The target is the Roadblock/LAMTOR2 domain-containing protein from Methylomagnum ishizawai.

Target sequence: MHTQPLSDILSQLNTASSDIAASAIVSEDGLAITLAGTPPLDFDQDEISAFSAALFHLGHRAMERFVGGDFERIMVKSRSGYLLAVPAAQDLILTALAKPEAALEPVFAEMGRAVHRIHAADTA

Starting minibinder sequence: SEEETKREIKELEKELEKILKENPQIAELFMEVFDFFRKKYEGGEVSPRRYRKLLIALITIAEFPPKNQ

The predicted pose of the binder on its target:
């Protein structure tokens, strides 16, 4: 059995990428499933979960309307960092808050590995 | 209380609808996502507390001023 708890998957992600300050697995309807790490600003987990779901759905539908193709990710950048969100399973979103100096290619690669683990855990 | 949350939900829904009426350029996209969350709430899949936070998130994003307008 290669299924593992979702909290362990986030711990592995945050350990594998020093550029990730915090991460979360969130349902499509804004439920915080699990969180890991220390977010840069003080907020409750329901706020990050609701914003992740809202941003994810808005971006997904915008890309379907204007570009087409399979949706890959949301990326929002400020001078203080990134909010990154990717589809993780049928009804799950993987969100990461990354440092402003982050090298995004390795971060996306580690998030992709985490997504595979999440998919295995969700379907098991 | 749950009754208080449901009252706030009705107020938030009216606020979002007003924002979208005043900003037709974003209305169609936002209404699609709003309908998605609302159907889950009406179907019992999303609690009043969670739906309230989803509405607040949508309103917050919709009120962000557009760049270079």
């Amino acid at each position: 059995m290669h299924t593992q708890p979702l909290s362990d998957i986030l711990s592995q992600l945050n350990t594998a990428s020093s550029d990730i300050a915090a991460s979360a697995i969130v349902s499509e309807d804004g439920l915080a499933i699990t969180l890991a790490g220390t977010p840069p600003l003080d907020f409750d987990q329901d706020e990050i979960s609701a914003f992740s779901a809202a941003l994810f759905h808005l971006g997904h539908r915008a890309m379907e309307r204007f570009v087409g193709g399979d949706f890959e990710r949301i990326m929002v950048k400020s001078r203080s960092g990134y909010l990154l969100a990717v589809p993780a399973a049928q009804d799950l979103i993987l969100t990461a808050l990354a440092k402003p100096e982050a090298a995004l290619e390795p971060v996306f690669a580690e998030m992709g590995r985490a997504v595979h683990r999440i998919h295995a855990a969700d379907t098991a | 209380s749950e009754e208080e949350t449901k009252r706030e939900i009705k107020e938030l829904e009216k606020e979002l609808e007003k924002i979208l009426k005043e900003n037709p350029q974003i209305a169609e996209l936002f209404m699609e996502v709003f309908d998605f969350f609302r159907k889950k709430y009406e179907g019992g899949e999303v609690s009043p507390r969670r739906y309230r936070k989803l509405l607040i998130a949508l309103i917050t994003i919709a009120e962000f001023p557009p760049k270079n307008q």

All structures and binding outcomes here are computed predictions, not measurements.

## Mutant 1

What follows from changing the binder's R to Y at position 49 and A to Y at position 57?

Result: Predicted binding is weaker, so the starting design remains the incumbent. Neither design is confidently placed on the target, leaving no contacts to explain these helix 3 edits.

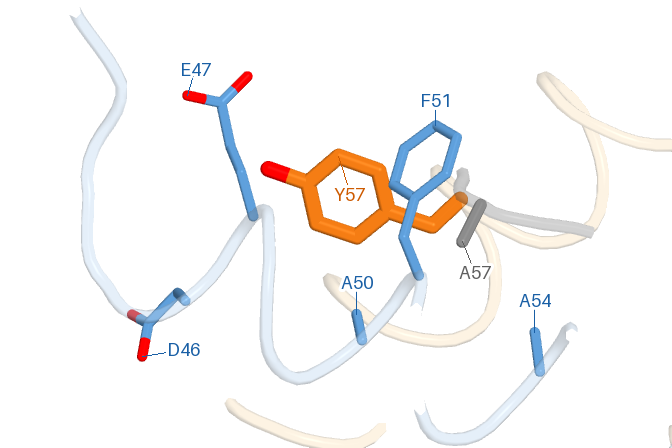
A to Y at position 57 near target A50 and F51, with the old side chain gray, the new orange and target residues blue. Dashes in these pictures mark polar contacts in a single prediction; some don't hold up in repeat predictions, and the text doesn't count them.

## Mutant 2

How does the binder fare with E to L at position 28, L to I at 29, R to V at 52 and K to L at 53?

Result: Predicted affinity rises, making this the incumbent. A defined interface appears: on helix 2, binder L28 meets target R65, and I29 lies against target L58, R61, A62, R65 and F66. On helix 3, L53 touches target D46, while V52 has no steady partner. Replacing charges with nonpolar surface may help both helices settle, though no edit is isolated.

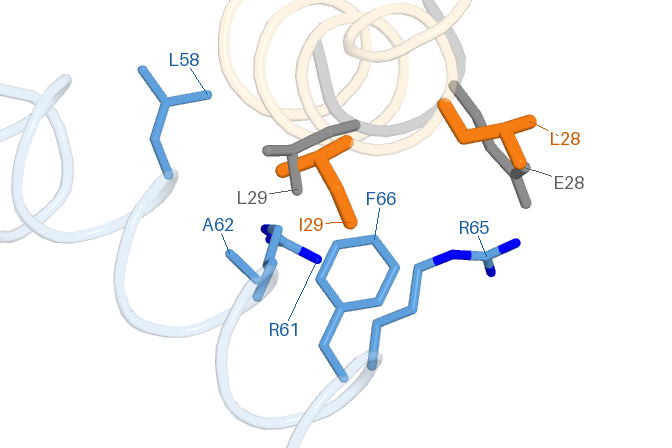
L to I at position 29 and E to L at 28, with target L58, A62 and R65.

## Mutant 3

What about L to D at position 28, E to Q at 32, F to L at 36 and I to S at 61?

Result: Predicted affinity falls sharply, and the placement becomes uncertain. Binder I61 had covered target F51, A54, L55 and L58, a hydrophobic patch that small, polar serine probably suits poorly. Losing binder F36's ring against target E28 and H57 may also matter.

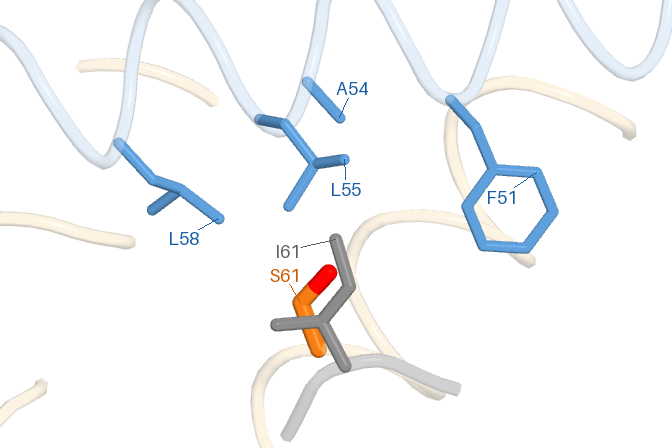
I to S at position 61, with target F51, A54, L55 and L58.

## Mutant 4

What comes of E to Y at position 45 and R to L at 50?

Result: Predicted binding is about the same, and the incumbent stays. Leucine keeps arginine's packing against target G30 and L31. Loop position 45 loses its faint touch on target D29, while binder K40 gains a salt bridge there, possibly compensating.

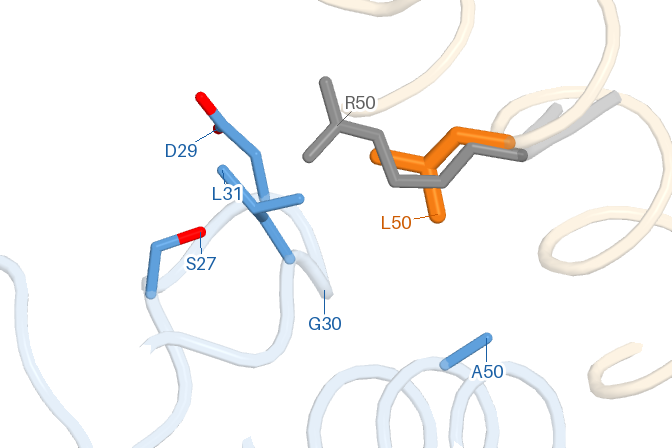
R to L at position 50, with target D29, G30 and L31.

## Mutant 5

How do I to S at position 29 and T to N at 60 compare with the incumbent?

Result: The pair is computed to be unfavorable, with no reliable placement. Serine probably cannot fill isoleucine's space around target L58 and A62, and asparagine lacks threonine's methyl group, which may suit target F51.

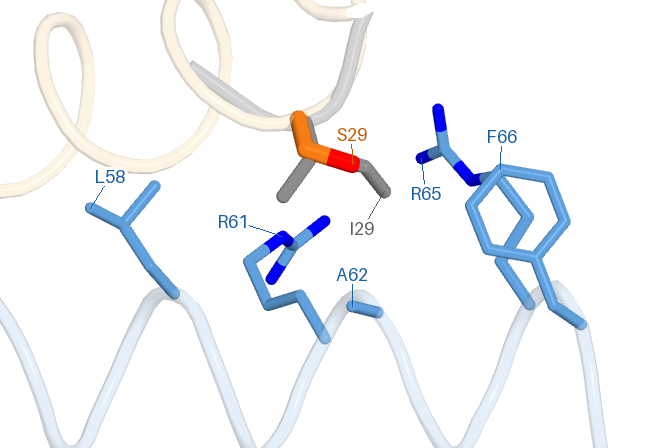
I to S at position 29, with target L58, A62 and F66.

## Mutant 6

What happens with L to E at position 28, I to L at 29, and F to Y at both 34 and 36?

Result: Predicted affinity holds roughly level, and the edits are not kept. Binder E28 and E32 form salt bridges with target R65, and L29 retains most of isoleucine's contacts. Binder Y36 keeps target H57 but loses target E28; position 34 stays unengaged. These positions seem to accept chemistry compatible with their neighbors.

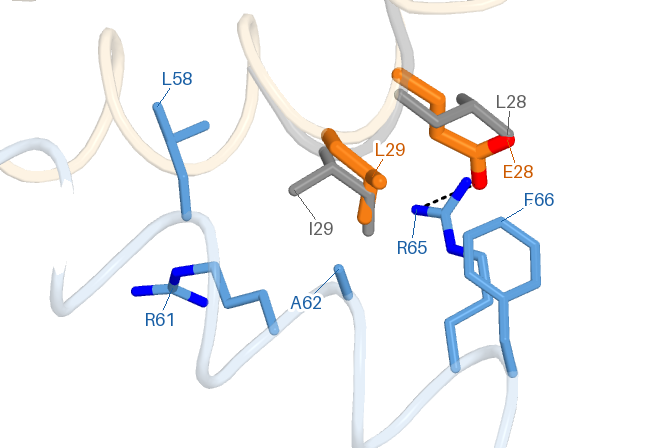
I to L at position 29 and L to E at 28, with target R61, A62 and R65.

## Mutant 7

What is the effect of L to F at position 28, V to A at 33 and L to E at 58?

Result: Predicted binding is far weaker, and no clear interface remains. Binder V33 had touched target H57 and L58, and binder L58 had touched target A54 and L58. Shrinking one and charging the other plausibly disrupts this largely nonpolar cluster.

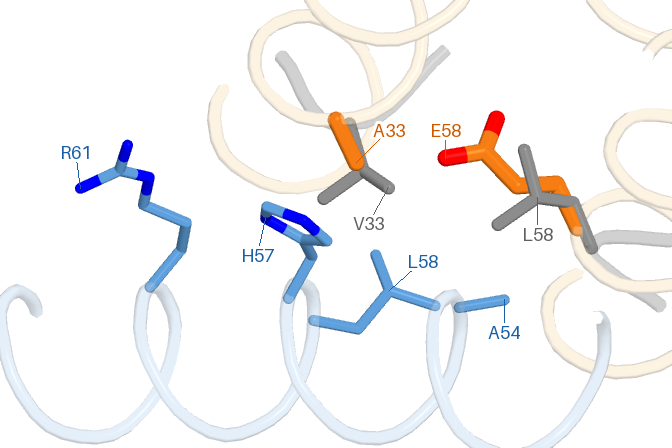
V to A at position 33 and L to E at 58, with target A54, H57 and L58.

## Mutant 8

Where do F to Y at position 30, R to M at 50, L to R at 53 and L to A at 58 lead?

Result: The set is computed to be strongly unfavorable, leaving the placement unresolved. Binder F30 and L58 both rested against target L58, where an added hydroxyl and a shortened side chain may spoil the fit. Any attraction between the new arginine and target D46 appears insufficient.

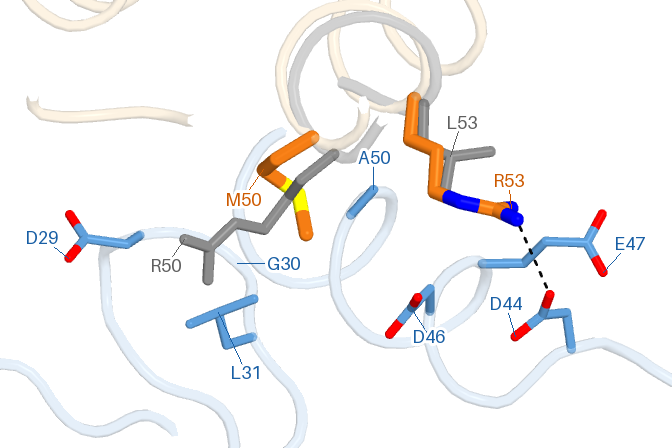
R to M at position 50 and L to R at 53, with target G30, L31 and D46.

## Mutant 9

What do E to A at position 45 and P to L at 65 do?

Result: Predicted binding is stronger, and both edits carry forward. Contacts do not explain it: position 45 still grazes target D29, and 65 has no steady partner. Removing a negative charge near that aspartate, or a proline from helix 3, might help.

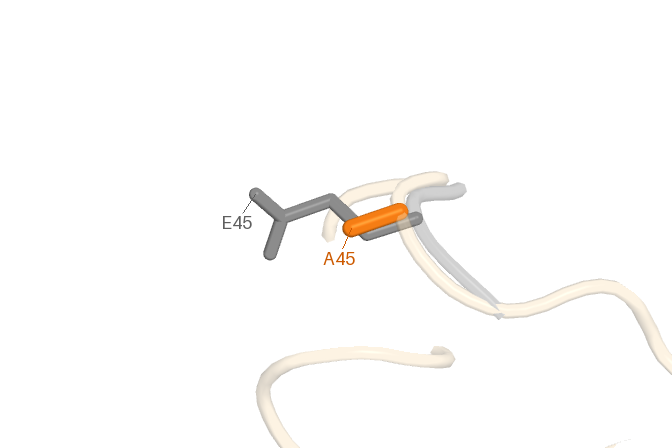
E to A at position 45, with no target residue near enough to draw.

## Mutant 10

What about I to R at position 29, R to K at 50, L to E at 53 and L to F at 54?

Result: Predicted affinity falls steeply, and the binder loses its defined position. Binder I29 sat beside target R61 and R65, and L53 beside target D46, so both replacements may bring like charges together. Binder R50's salt bridge to target D29 could also suffer.

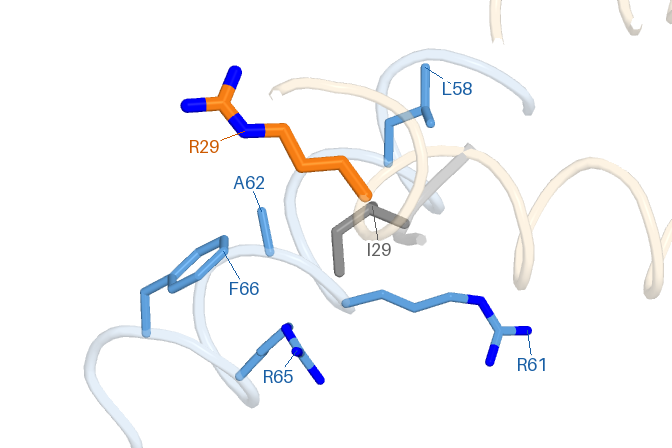
I to R at position 29, overlaid on the incumbent's pose, with target R61 and R65.

## Mutant 11

How does the binder respond to A to E at position 45, L to K at both 53 and 54, and L to V at 58?

Result: Predicted binding is much weaker, without a dependable interface. Binder L53 had contacted target D46, and L54 target D29 and A50. Although lysines could pair with those acids, the leucines' nonpolar packing may matter more.

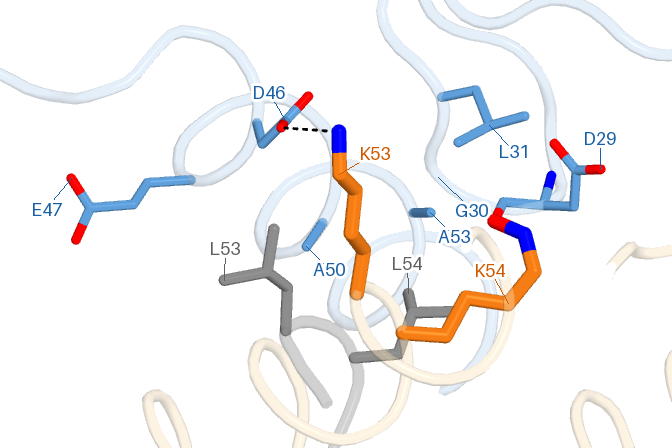
L to K at positions 53 and 54, with target D29, D46 and A50.

## Mutant 12

What follows from K to E at position 21, I to L at 29, F to R at 36 and L to Y at 53?

Result: The combination is computed to be highly unfavorable, and its placement is uncertain. Leucine at 29 was tolerated in mutant 6, and 21 had no steady contact. Suspicion therefore falls on losing the ring against target H57 or adding bulk beside target D46.

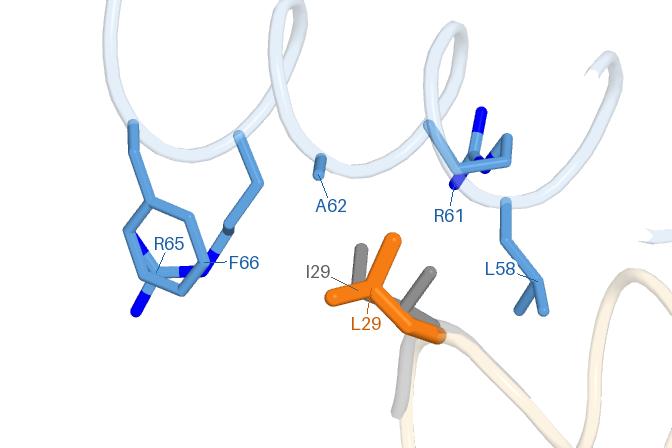
I to L at position 29, with target L58, R61 and R65.

## Mutant 13

What comes of F to Y at position 30, F to I at 37, L to G at 53 and A to Q at 57?

Result: Predicted affinity falls a long way, with no settled arrangement. Binder F37 had covered target A53, A54 and H57, which isoleucine may not match. Glycine removes the side chain meeting target D46 and may loosen helix 3, while glutamine could crowd target F51.

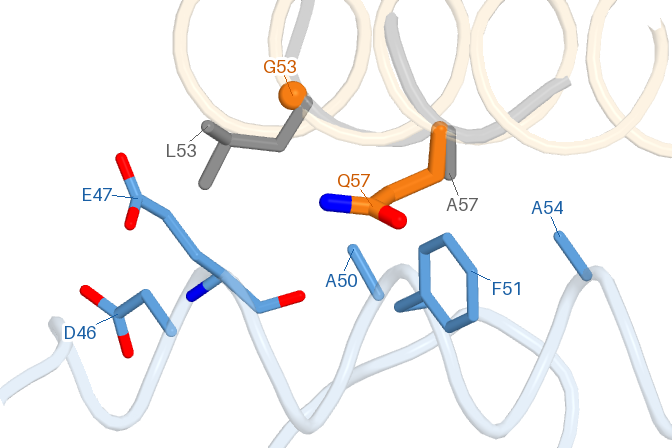
A to Q at position 57 and L to G at 53, overlaid on the incumbent's pose, with target D46 and F51.

## Mutant 14

What happens with I to L at position 29 and L to R at 54?

Result: Far weaker binding is predicted, and the interface is undefined. Given mutant 6's tolerance of L29, arginine is the likelier cause. Its long, charged side chain may not fit where binder L54 met target D29 and A50.

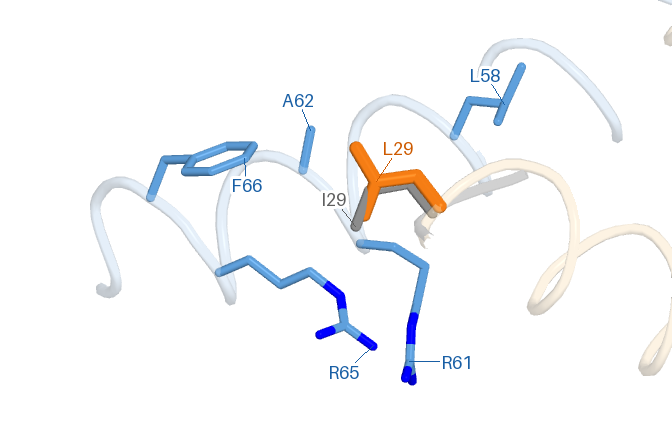
I to L at position 29, with target L58, A62 and R65.

## Mutant 15

How do L to E at position 28 and L to A at 53 fare?

Result: Predicted affinity falls. Binder E28 gains a salt bridge to target R65, but A53 only brushes target D46 and A50. Binder A57 picks up target A50, while K40 loses its salt bridge to target E28. Since mutant 6 tolerated the glutamate, reduced packing at 53 is the likelier cost.

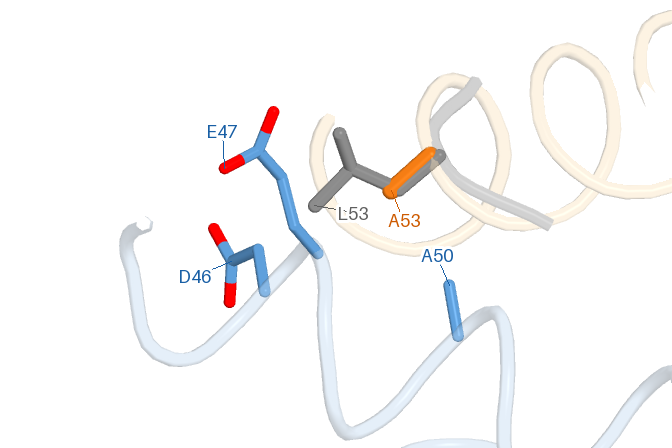
L to A at position 53, with target D46, E47 and A50.

## Mutant 16

What is the effect of R to W at position 50, A to F at 57 and T to V at 60?

Result: These edits are computed to be very unfavorable, with no trustworthy placement. Tryptophan cannot reproduce binder R50's salt bridge to target D29, and phenylalanine may be too large where alanine met target F51.

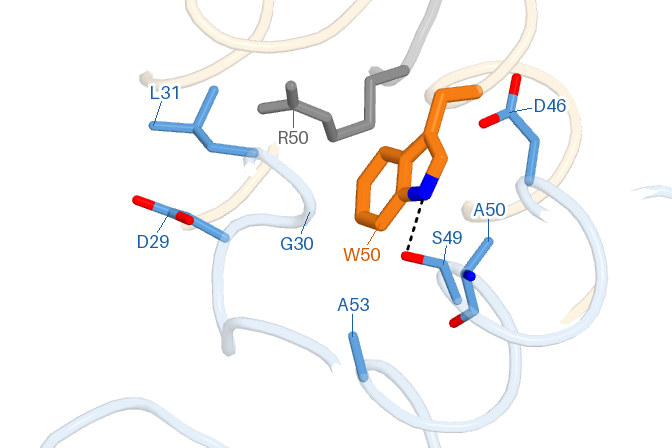
R to W at position 50, with target D29, G30 and L31.

## Mutant 17

Where do F to M at position 34 and I to T at 56 lead?

Result: The pair is computed to be favorable and joins the incumbent. Neither position steadily touches the target before or after, so contacts offer no explanation.

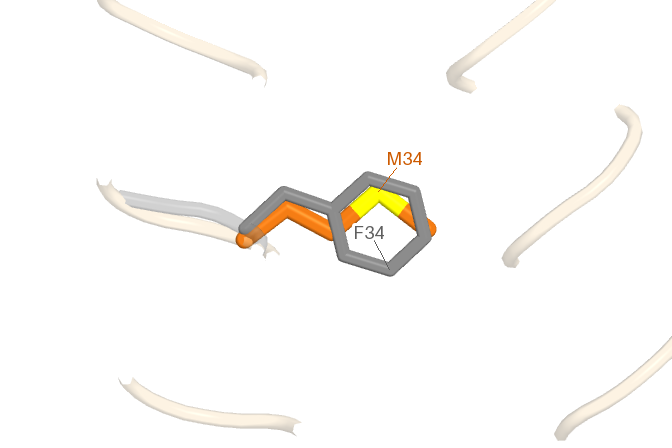
F to M at position 34, with no target residue near enough to draw.

## Mutant 18

What about I to A at position 9, E to N at 63 and P to I at 66?

Result: Predicted affinity rises, and all three are kept. None of these positions engages the target, although binder I29 gains target R61 and loses F66. An indirect effect, perhaps from removing another helix 3 proline, is plausible.

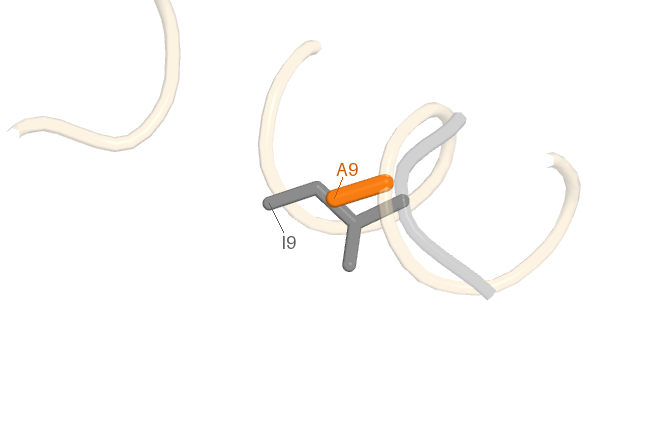
I to A at position 9, with no target residue near enough to draw.

## Mutant 19

What do K to E at position 21 and K to A at 67 do?

Result: Predicted binding is essentially unchanged, so the incumbent stands. Both positions lack steady target contacts with either side chain.

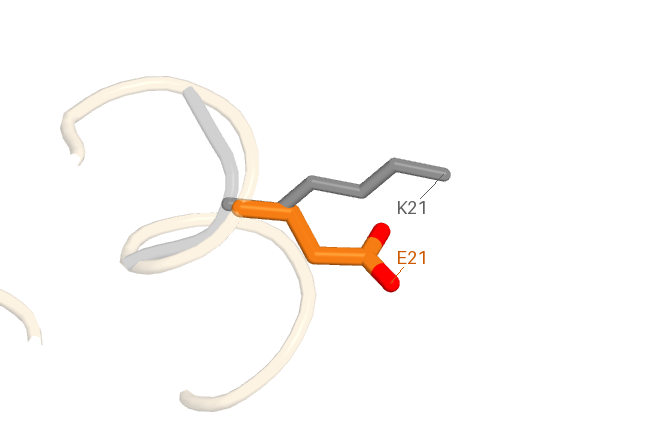
K to E at position 21, with no target residue near enough to draw.

## What the predictions favor

The best design is mutant 18, with far stronger predicted binding than the start and a confidently modelled interface.

Final sequence: SEEETKREAKELEKELEKILKENPQIALIFMEVMDFFRKKYEGGAVSPRRYVLLLTALITIANFLIKNQ

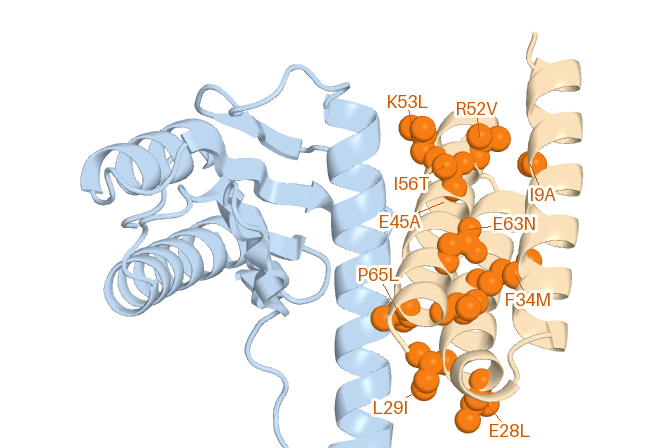
The final complex, with the target pale blue, the binder pale orange and side chains differing from the start as orange spheres.

The predictions favor a nonpolar face across binder helices 2 and 3. Isoleucine or leucine at 29 fits beside target A62 and R65. Binder F30, V33, L58 and I61 surround target L58, and aromatic rings at 36 and 37 meet target H57. Binder A57, T60 and I61 cover target F51, while leucines at 53 and 54 lie against target D46, D29 and A50. Positive charges complete the interface: binder K40 pairs with target E28, R49 with target D44 and D46, and R50 with target D29.

Because edits came in groups, individual preferences remain inferences. The predictions disfavor serine at 29 or 61, arginine at 29 or 36, bulk at 57, and charged or smaller replacements for the leucines at 53, 54 and 58, even where a nearby target acid seems to invite a positive charge.